# Tuning a nanobody against an archaeal HPF/RaiA protein

The target is an HPF/RaiA family ribosome-associated protein from a Candidatus Woesearchaeota archaeon, possibly just one domain of it.

Target sequence: MNEIQYSGISDLNEEERDTLNEISSKSYEKIKNLLKKDDTTVSVHIKTYRQKGEKKKYSVTVKALAPATSIFRSGTTNWIFANALNDAFDRVQNEIKNHFKM

The binder is a 123-residue nanobody, starting from this sequence: QVQLQESGGGLVQAGGSLRLSCAASGQFLRGNDTGWFRQAPGKEREFVALIFSDDGLQYYADSVQGRFTISRDNAETTVYLQMNSLKPEDTAVYYCAAVEMLKSLTTGSFDYWGQGTQVTVSS

Structure prediction before any mutation:
């Protein structure tokens, strides 16, 4: 059962929402495999900051948790949405690996 | 010294609903991850539901998923547990718990606890 929760997505356009879903779904499967828990939950929280003109900056926070595990968290900021997403997920995956000494 | 206070417990027939509330003095629960645990007689205290203060992520035990809803008021000073479709196995003392930054879903990870409120679900 796949459990990804999104928040702070009201300022994302259709392309960004597609990117969010694609990257998050792939990363969820990796995180679930690292935790070895089918009931893994992942949250992705996005803050957008409007800057001069049309440019947006993205802050991405990722949490991963399952019953009886530590809660793994990351936060990243980038002008490129996909980069902020991938970096936040990579950091959570690395935290899980370090915790279990993989 | 901060004290959490649960309210809204009571006796209800199976299939019924109750709403539990958790509050503390002032605005203490703002900025705290807050959850509900329950303990039936002779059992260990078990996780029920959690809401994170930073992003509002909600997380539920499998046994209550789809029946219970955790939420906060607009001021984020009161946390609620809406319990629908109650079953006799939901009978327990329900505890509110809070911590500034939750590190795991265990009782030892929460710094503040209420005294509990009894929920009894009859057949």
């Amino acid at each position: 059962m796949n459990e990804i929760q999104y928040s702070g997505i009201s300022d994302l356009n259709e392309e960004e929402r597609d990117t969010l879903n694609e990257i998050s779904s792939k990363s969820y499967e990796k995180i679930k495999n690292l935790l070895k828990k089918d009931d893994t939950t992942v949250s992705v929280h996005i803050k957008t900051y409007r800057q001069k003109g049309e440019k947006k900056k993205y802050s991405v926070t990722v949490k991963a948790l399952a019953p009886a595990t530590s809660i793994f968290r990351s936060g990243t900021t980038n002008w490129i949405f996909a980069n902020a997403l991938n970096d936040a997920f990579d950091r959570v995956q690395n935290e899980i690996k370090n915790h279990f000494k993989m | 010294q901060v004290q959490l206070q649960e309210s809204g417990g009571g006796l209800v027939q199976a299939g019924g609903s109750l709403r539990l509330s958790c509050a503390a003095s002032g605005q203490f629960l703002r900025g705290n991850d807050t959850g509900w645990f329950r303990q039936a007689p002779g059992k260990e205290r078990e996780f029920v539901a959690l809401i994170f203060s930073d992003d509002g992520l909600q997380y539920y035990a499998d046994s209550v998923q789809g029946r219970f809803t955790i939420s906060r008021d607009n001021a984020e000073t009161t946390v609620y547990l809406q319990m629908n479709s109650l079953k006799p196995e939901d009978t327990a003392v329900y505890y509110c718990a809070a911590v500034e930054m939750l590190k795991s879903l265990t009782t030892g990870s929460f710094d503040y606890w209420g005294q509990g409120t009894q929920v009894t679900v009859s057949s």

The site on the target spans strand residues Q5, T41, S43, H45, T61, K63, L65 and R73, plus loop residues A66, P67, T69, S70 and I71. The starting nanobody meets it with two binding loops, CDR2 and CDR3. Numbering runs sequentially along each chain and follows no antibody scheme.

Every structure and binding verdict here comes from prediction rather than measurement. Each mutant is built on the best nanobody so far, called the working design, and compared with it.

## 1. Q58K/K103L

What happens when CDR2 takes on a lysine and CDR3 trades one for leucine?

Result: Predicted affinity falls, and the starting design stays. Both positions hydrogen-bond through the backbone, 58 to target Q5 and 103 to target I71. Those bonds survive, so the contacts do not explain the loss.

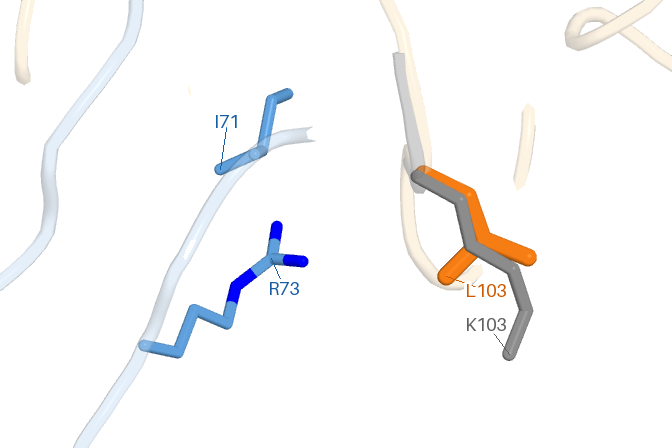
K103L beside target I71 and R73, with the old side chain gray, the new one orange and target residues blue. Only one of the repeated predictions is pictured each time, with dashes for its possible hydrogen bonds; only those that persist from model to model count as bonds in the text.

## 2. D55W/K103I

How do two hydrophobic residues fare in place of two charged ones?

Result: The pair is computed to be unfavorable. In CDR2, D55 hydrogen-bonds to target S43, rests against H45 and forms a salt bridge with K63. Tryptophan keeps only the H45 contact. Binder I103 retains its backbone bond and Y59 gains a hydrogen bond to the backbone of target D39, so the missing aspartate is the likelier cause.

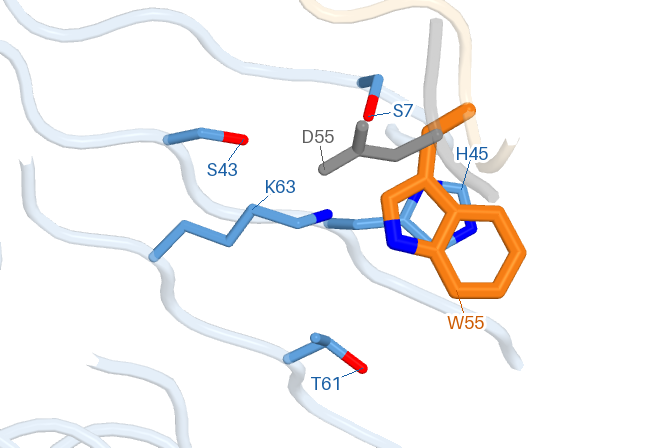
D55W with target S43, H45 and K63.

## 3. D33E/D55Y

What about a longer acid in CDR1, with tyrosine at 55?

Result: This is a predicted loss. Binder E33 forms a salt bridge with target R73, which D33 only grazed. Y55, however, keeps just the contact with target H45, as tryptophan did. A neutral ring seems a poor substitute for an acid beside target S43 and K63.

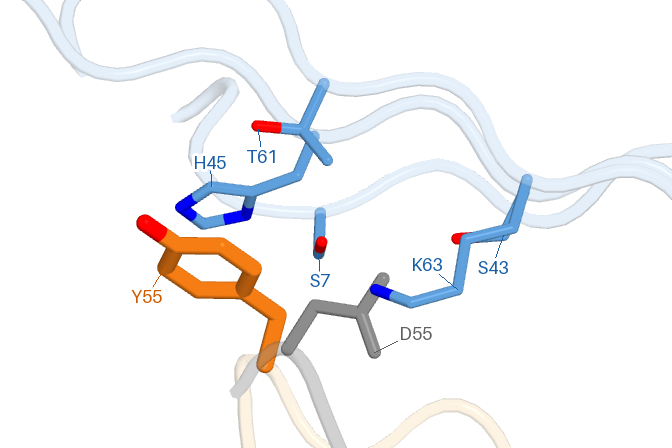
D55Y near target S43, H45 and K63.

## 4. F52Y/Y59M/L105N

What follows from changing the binder side chains around target L65?

Result: Predicted affinity falls sharply. Binder F52, Y59 and L105 all lay against that leucine, with F52 also meeting target K63 and I71, and Y59 meeting T41. The mutant cannot be placed reliably. Added polarity may disrupt this hydrophobic cluster, though no single change can be blamed.

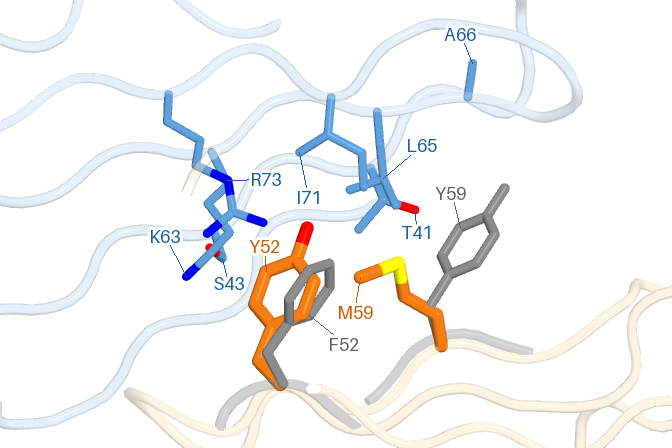
Y59M and F52Y laid onto the earlier design's pose, with target T41, K63, L65 and I71.

## 5. L57W/Q58H

How does CDR2 respond to neighboring ring side chains?

Result: The predicted effect is positive, and this becomes the working design. Binder L57 touched target Q5 and S43. Tryptophan keeps both, extends across T41, K63 and L65, and hydrogen-bonds to Q5. Its broad ring plausibly suits the strand surface, although the two changes are not separated.

Binder position 58 gives up its backbone bond to target Q5, and D55 its bond to target S43. Binder F52 exchanges target L65 for R73, while framework D62 no longer sits near the like-charged target D39.

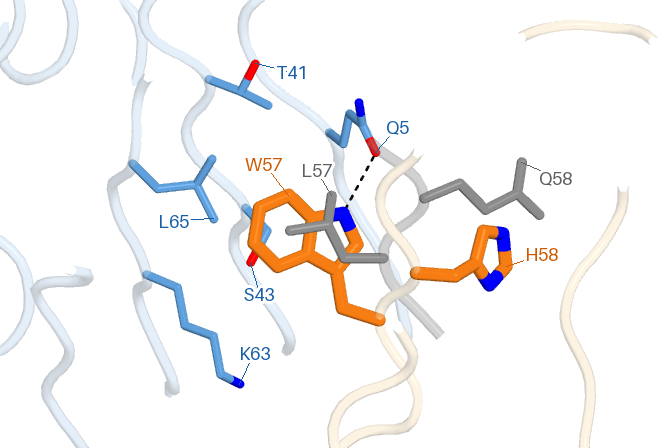
L57W and Q58H with target Q5, T41, S43, K63 and L65.

## 6. F52D/L102E

What do acids do in place of two hydrophobic residues near target R73?

Result: They are predicted to weaken binding greatly. Binder F52 lay against target K63, I71 and R73, while L102 touched I71 and made a backbone hydrogen bond to R73. No dependable pose emerges. Despite the positive charges nearby, target I71 probably needs nonpolar partners.

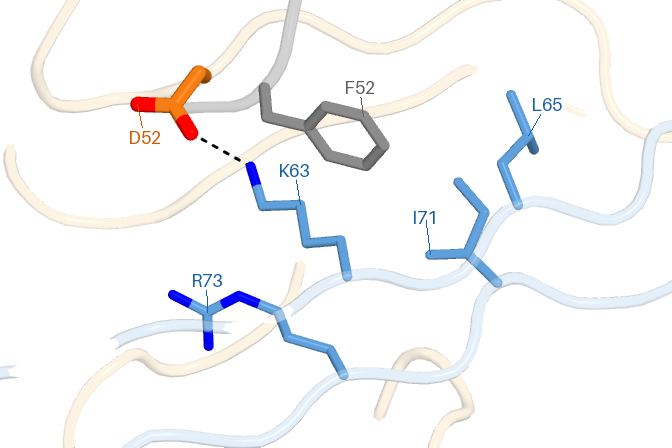
F52D among target K63, L65, I71 and R73.

## 7. F52L/D54Y

What if CDR2 carries leucine at 52 and a ring at 54?

Result: The predicted loss is large. The changes remove the binder's F52 ring and the D54 charge that paired with target K63. Either could matter, and the new arrangement is too uncertain to interpret.

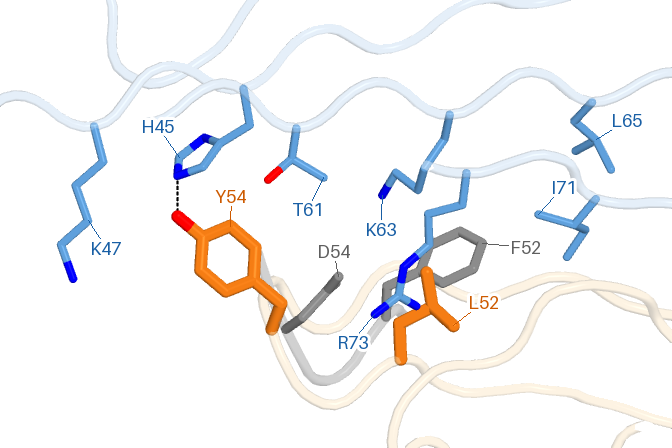
F52L and D54Y with target H45, K63, I71 and R73.

## 8. N32H/W57L

How does histidine in CDR1 combine with a return to leucine at 57?

Result: The predicted effect is negative. Binder position 32 has no stable target contact before or after. L57 loses tryptophan's hydrogen bond to target Q5 and its reach to T41 and L65. That shrinking footprint probably outweighs the restored backbone bond between binder H58 and target Q5.

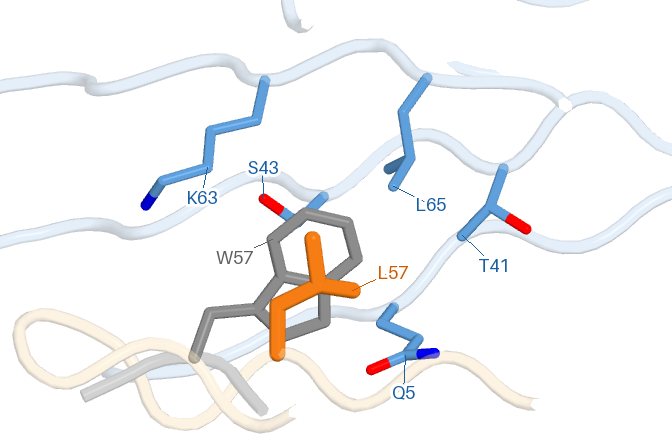
W57L beside target Q5, T41, S43, K63 and L65.

## 9. M101R/L102V/K103T

What comes of rewriting three consecutive CDR3 residues?

Result: Predicted affinity rises, and all three changes carry forward. Binder R101 lies against target R73, which methionine only brushed. Their charges match, but arginines can stack their flat ends, which may offset the repulsion. V102 still touches target I71 but loses the backbone bond to R73, and T103 keeps the backbone pairing with I71. The credit belongs to the set.

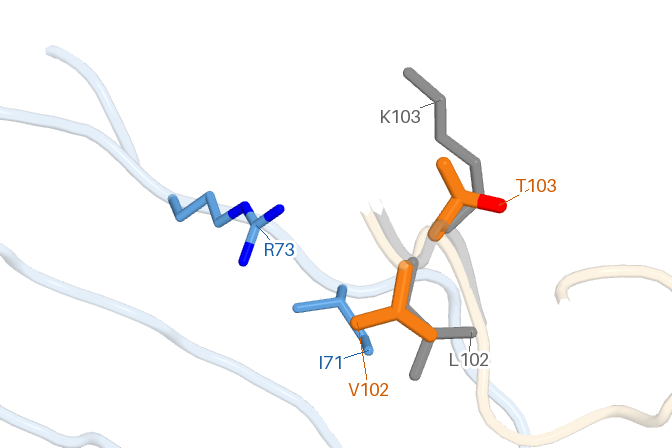
L102V and K103T with target I71 and R73.

## 10. D55E/L105F

What do a longer acid at 55 and a larger hydrophobic residue at 105 bring?

Result: The combination is computed to be strongly unfavorable. Binder D55 touched target H45 and paired with K63, while L105 skimmed target L65, P67 and I71. With no trustworthy pose for the mutant, a misplaced charge and a crowded ring remain guesses.

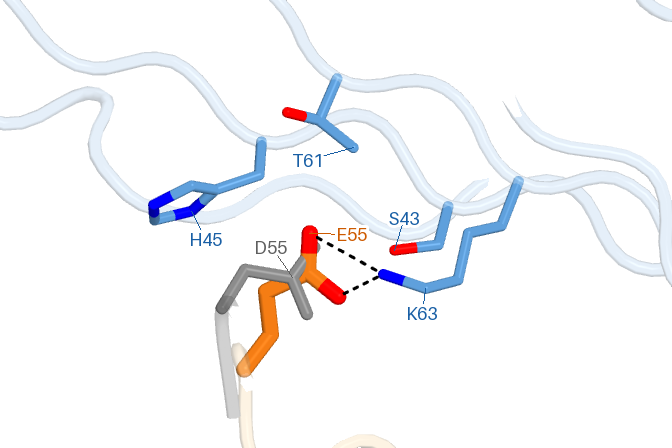
D55E near target S43, H45, T61 and K63.

## 11. D33S/F52V/D54H

What happens when two acids are replaced and position 52 becomes valine?

Result: Predicted affinity drops steeply. In the working design, D33 forms a salt bridge with target R73 and D54 with target K63, while F52 touches both basic residues. The mutant has no reliable placement, plausibly because it sheds complementary charges and a packing surface together.

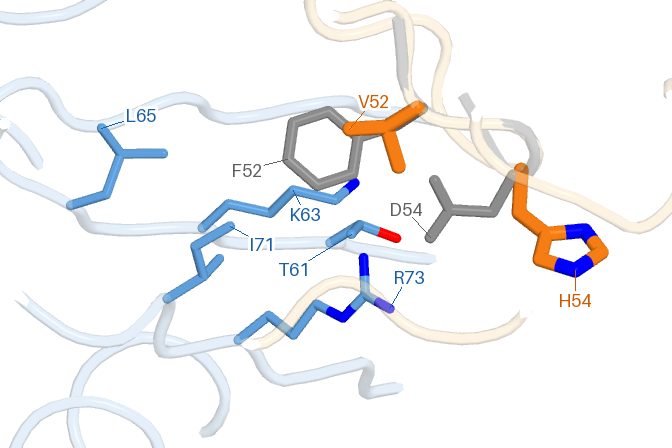
F52V and D54H laid onto the earlier design's pose, with target K63, L65, I71 and R73.

## 12. H58T/T106K

Do two positions at the margins of the interface matter?

Result: The pair gives a predicted gain and joins the working design. Binder T58 only grazes target Q5, as histidine did, and position 106 in CDR3 has no lasting target contact either way. Binder L105 now settles against target L65. The effect may be indirect, since the changed residues' own contacts do not explain it.

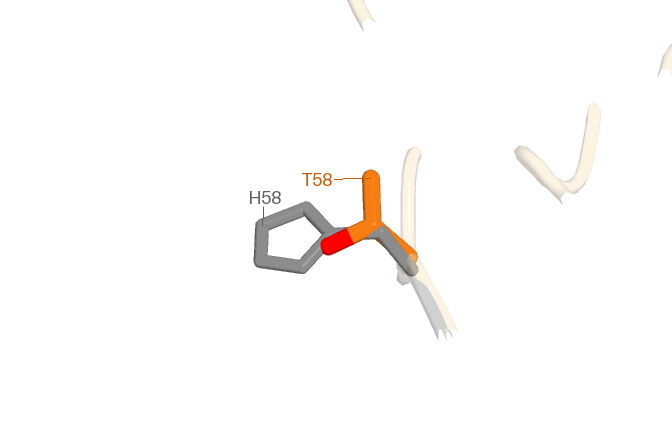
H58T, with no target residue close enough to be drawn.

## 13. W57T/S104I

How does threonine at 57 fare alongside isoleucine in CDR3?

Result: The mutant is predicted to weaken binding. T57 touches target H45 and hydrogen-bonds to K63, but gives up tryptophan's wide coverage of the strands. I104 rests against target T69 and S70, which serine hardly reached. That extra loop contact apparently cannot compensate.

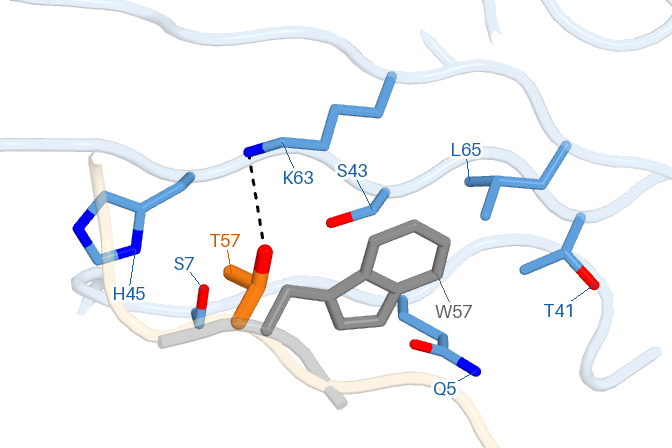
W57T with target Q5, T41, S43, H45, K63 and L65.

## 14. F52M/Y59V

What if two CDR2 rings become nonaromatic, hydrophobic side chains?

Result: The predicted effect is strongly negative. M52 keeps target K63 and I71 but loses R73, and V59 keeps target L65 but loses T41. This suggests that the reach and shape of the rings matter beyond simple hydrophobicity.

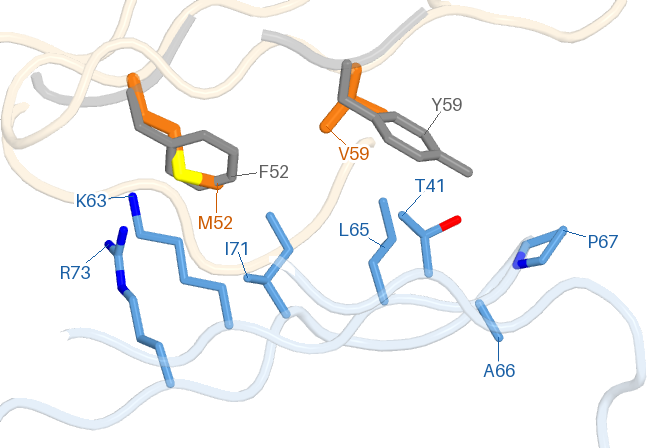
F52M and Y59V with target T41, K63, L65, I71 and R73.

## 15. W57L/R101L

What does leucine do at both 57 and 101?

Result: A large predicted loss follows. L57 retains only target S43, and binder D62 again approaches the like-charged target D39. L101 still touches target R73, now without a charge conflict, and T58 gains a backbone bond to target Q5. Neither appears to make up for the missing tryptophan, though losing the arginine may also contribute.

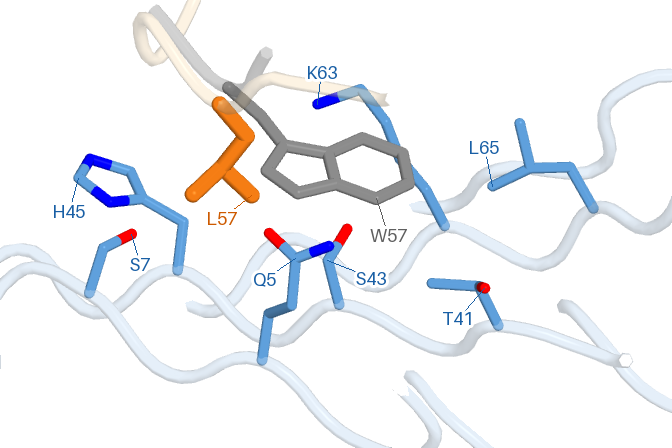
W57L among target Q5, T41, S43, K63 and L65.

## 16. F52Y/S104M

How does an added hydroxyl at 52 combine with methionine at 104?

Result: This is computed to be highly unfavorable, and no credible pose is found. Binder S104 only skimmed target T69, S70 and I71, whereas F52 nestled against K63, I71 and R73. That niche may not accommodate a hydroxyl, but methionine's role cannot be excluded.

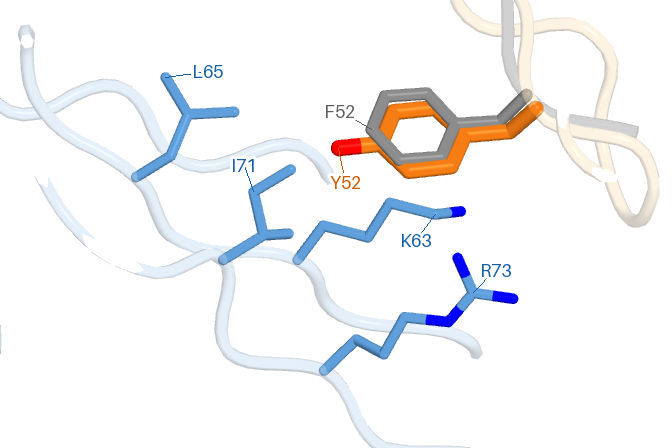
F52Y beside target K63, L65, I71 and R73.

## 17. W57N/V102I

What about an amide at 57 and a slightly longer side chain at 102?

Result: Predicted affinity falls a long way. I102 touches target I71 just as valine did. N57 hydrogen-bonds to target S7 and S43 but loses tryptophan's packing and its bond to Q5. Small polar contacts seem unable to replace a broad ring here.

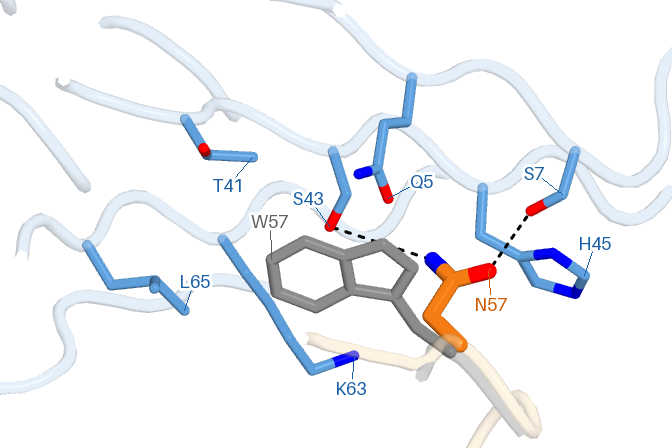
W57N with target Q5, S7, T41, S43, K63 and L65.

## 18. L50F/F52I

What happens if CDR2's phenylalanine sits at 50, with isoleucine at 52?

Result: The changes are predicted to weaken binding substantially. F50 contacts target L65 and I71, where leucine only brushed I71, but I52 hardly reaches target K63 and R73. Binder D33 also loses its salt bridge with target R73, and W57 its contact with target T41. A nearby ring apparently cannot stand in for one at 52.

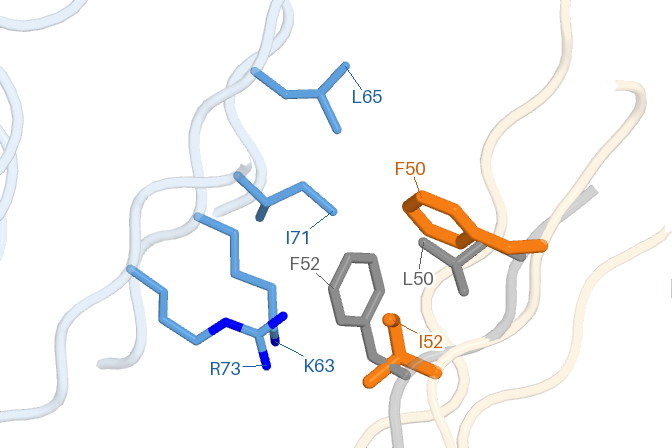
F52I and L50F with target K63, L65, I71 and R73.

## The final design

Mutant 12 is the best overall, carrying L57W/Q58T/M101R/L102V/K103T/T106K relative to the start. Its predicted binding is far better than the starting design's, and its interface is modelled with confidence.

Final sequence: QVQLQESGGGLVQAGGSLRLSCAASGQFLRGNDTGWFRQAPGKEREFVALIFSDDGWTYYADSVQGRFTISRDNAETTVYLQMNSLKPEDTAVYYCAAVERVTSLKTGSFDYWGQGTQVTVSS

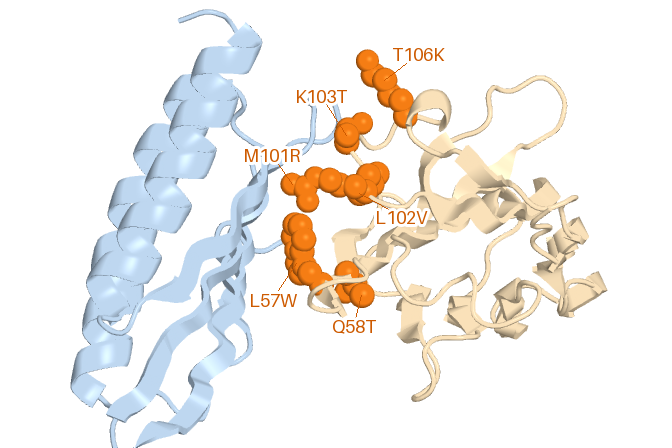
The final complex, with the target pale blue, the binder pale orange and side chains that differ from the start as orange spheres.

## What this target wants

The predictions favor an aromatic core in CDR2. Binder F52 sits against target K63, I71 and R73, W57 spans the strands and hydrogen-bonds to target Q5, and Y59 covers target T41 and L65. Around this core they favor acids, with binder D54 and D55 pairing with target K63, and D33 with target R73.

In CDR3, the favored design offers nonpolar side chains, V102 for target I71 and L105 for target L65 and P67, and lays R101 against target R73. Position 103 bonds to target I71 through its backbone, a contact that several side chains preserve.

The predictions argue against shrinking W57, replacing the CDR2 aspartates, or putting polar groups into the hydrophobic contacts. Above all, they favor keeping F52: its replacements always came with other changes, but every mutant that lacked it suffered a large predicted loss.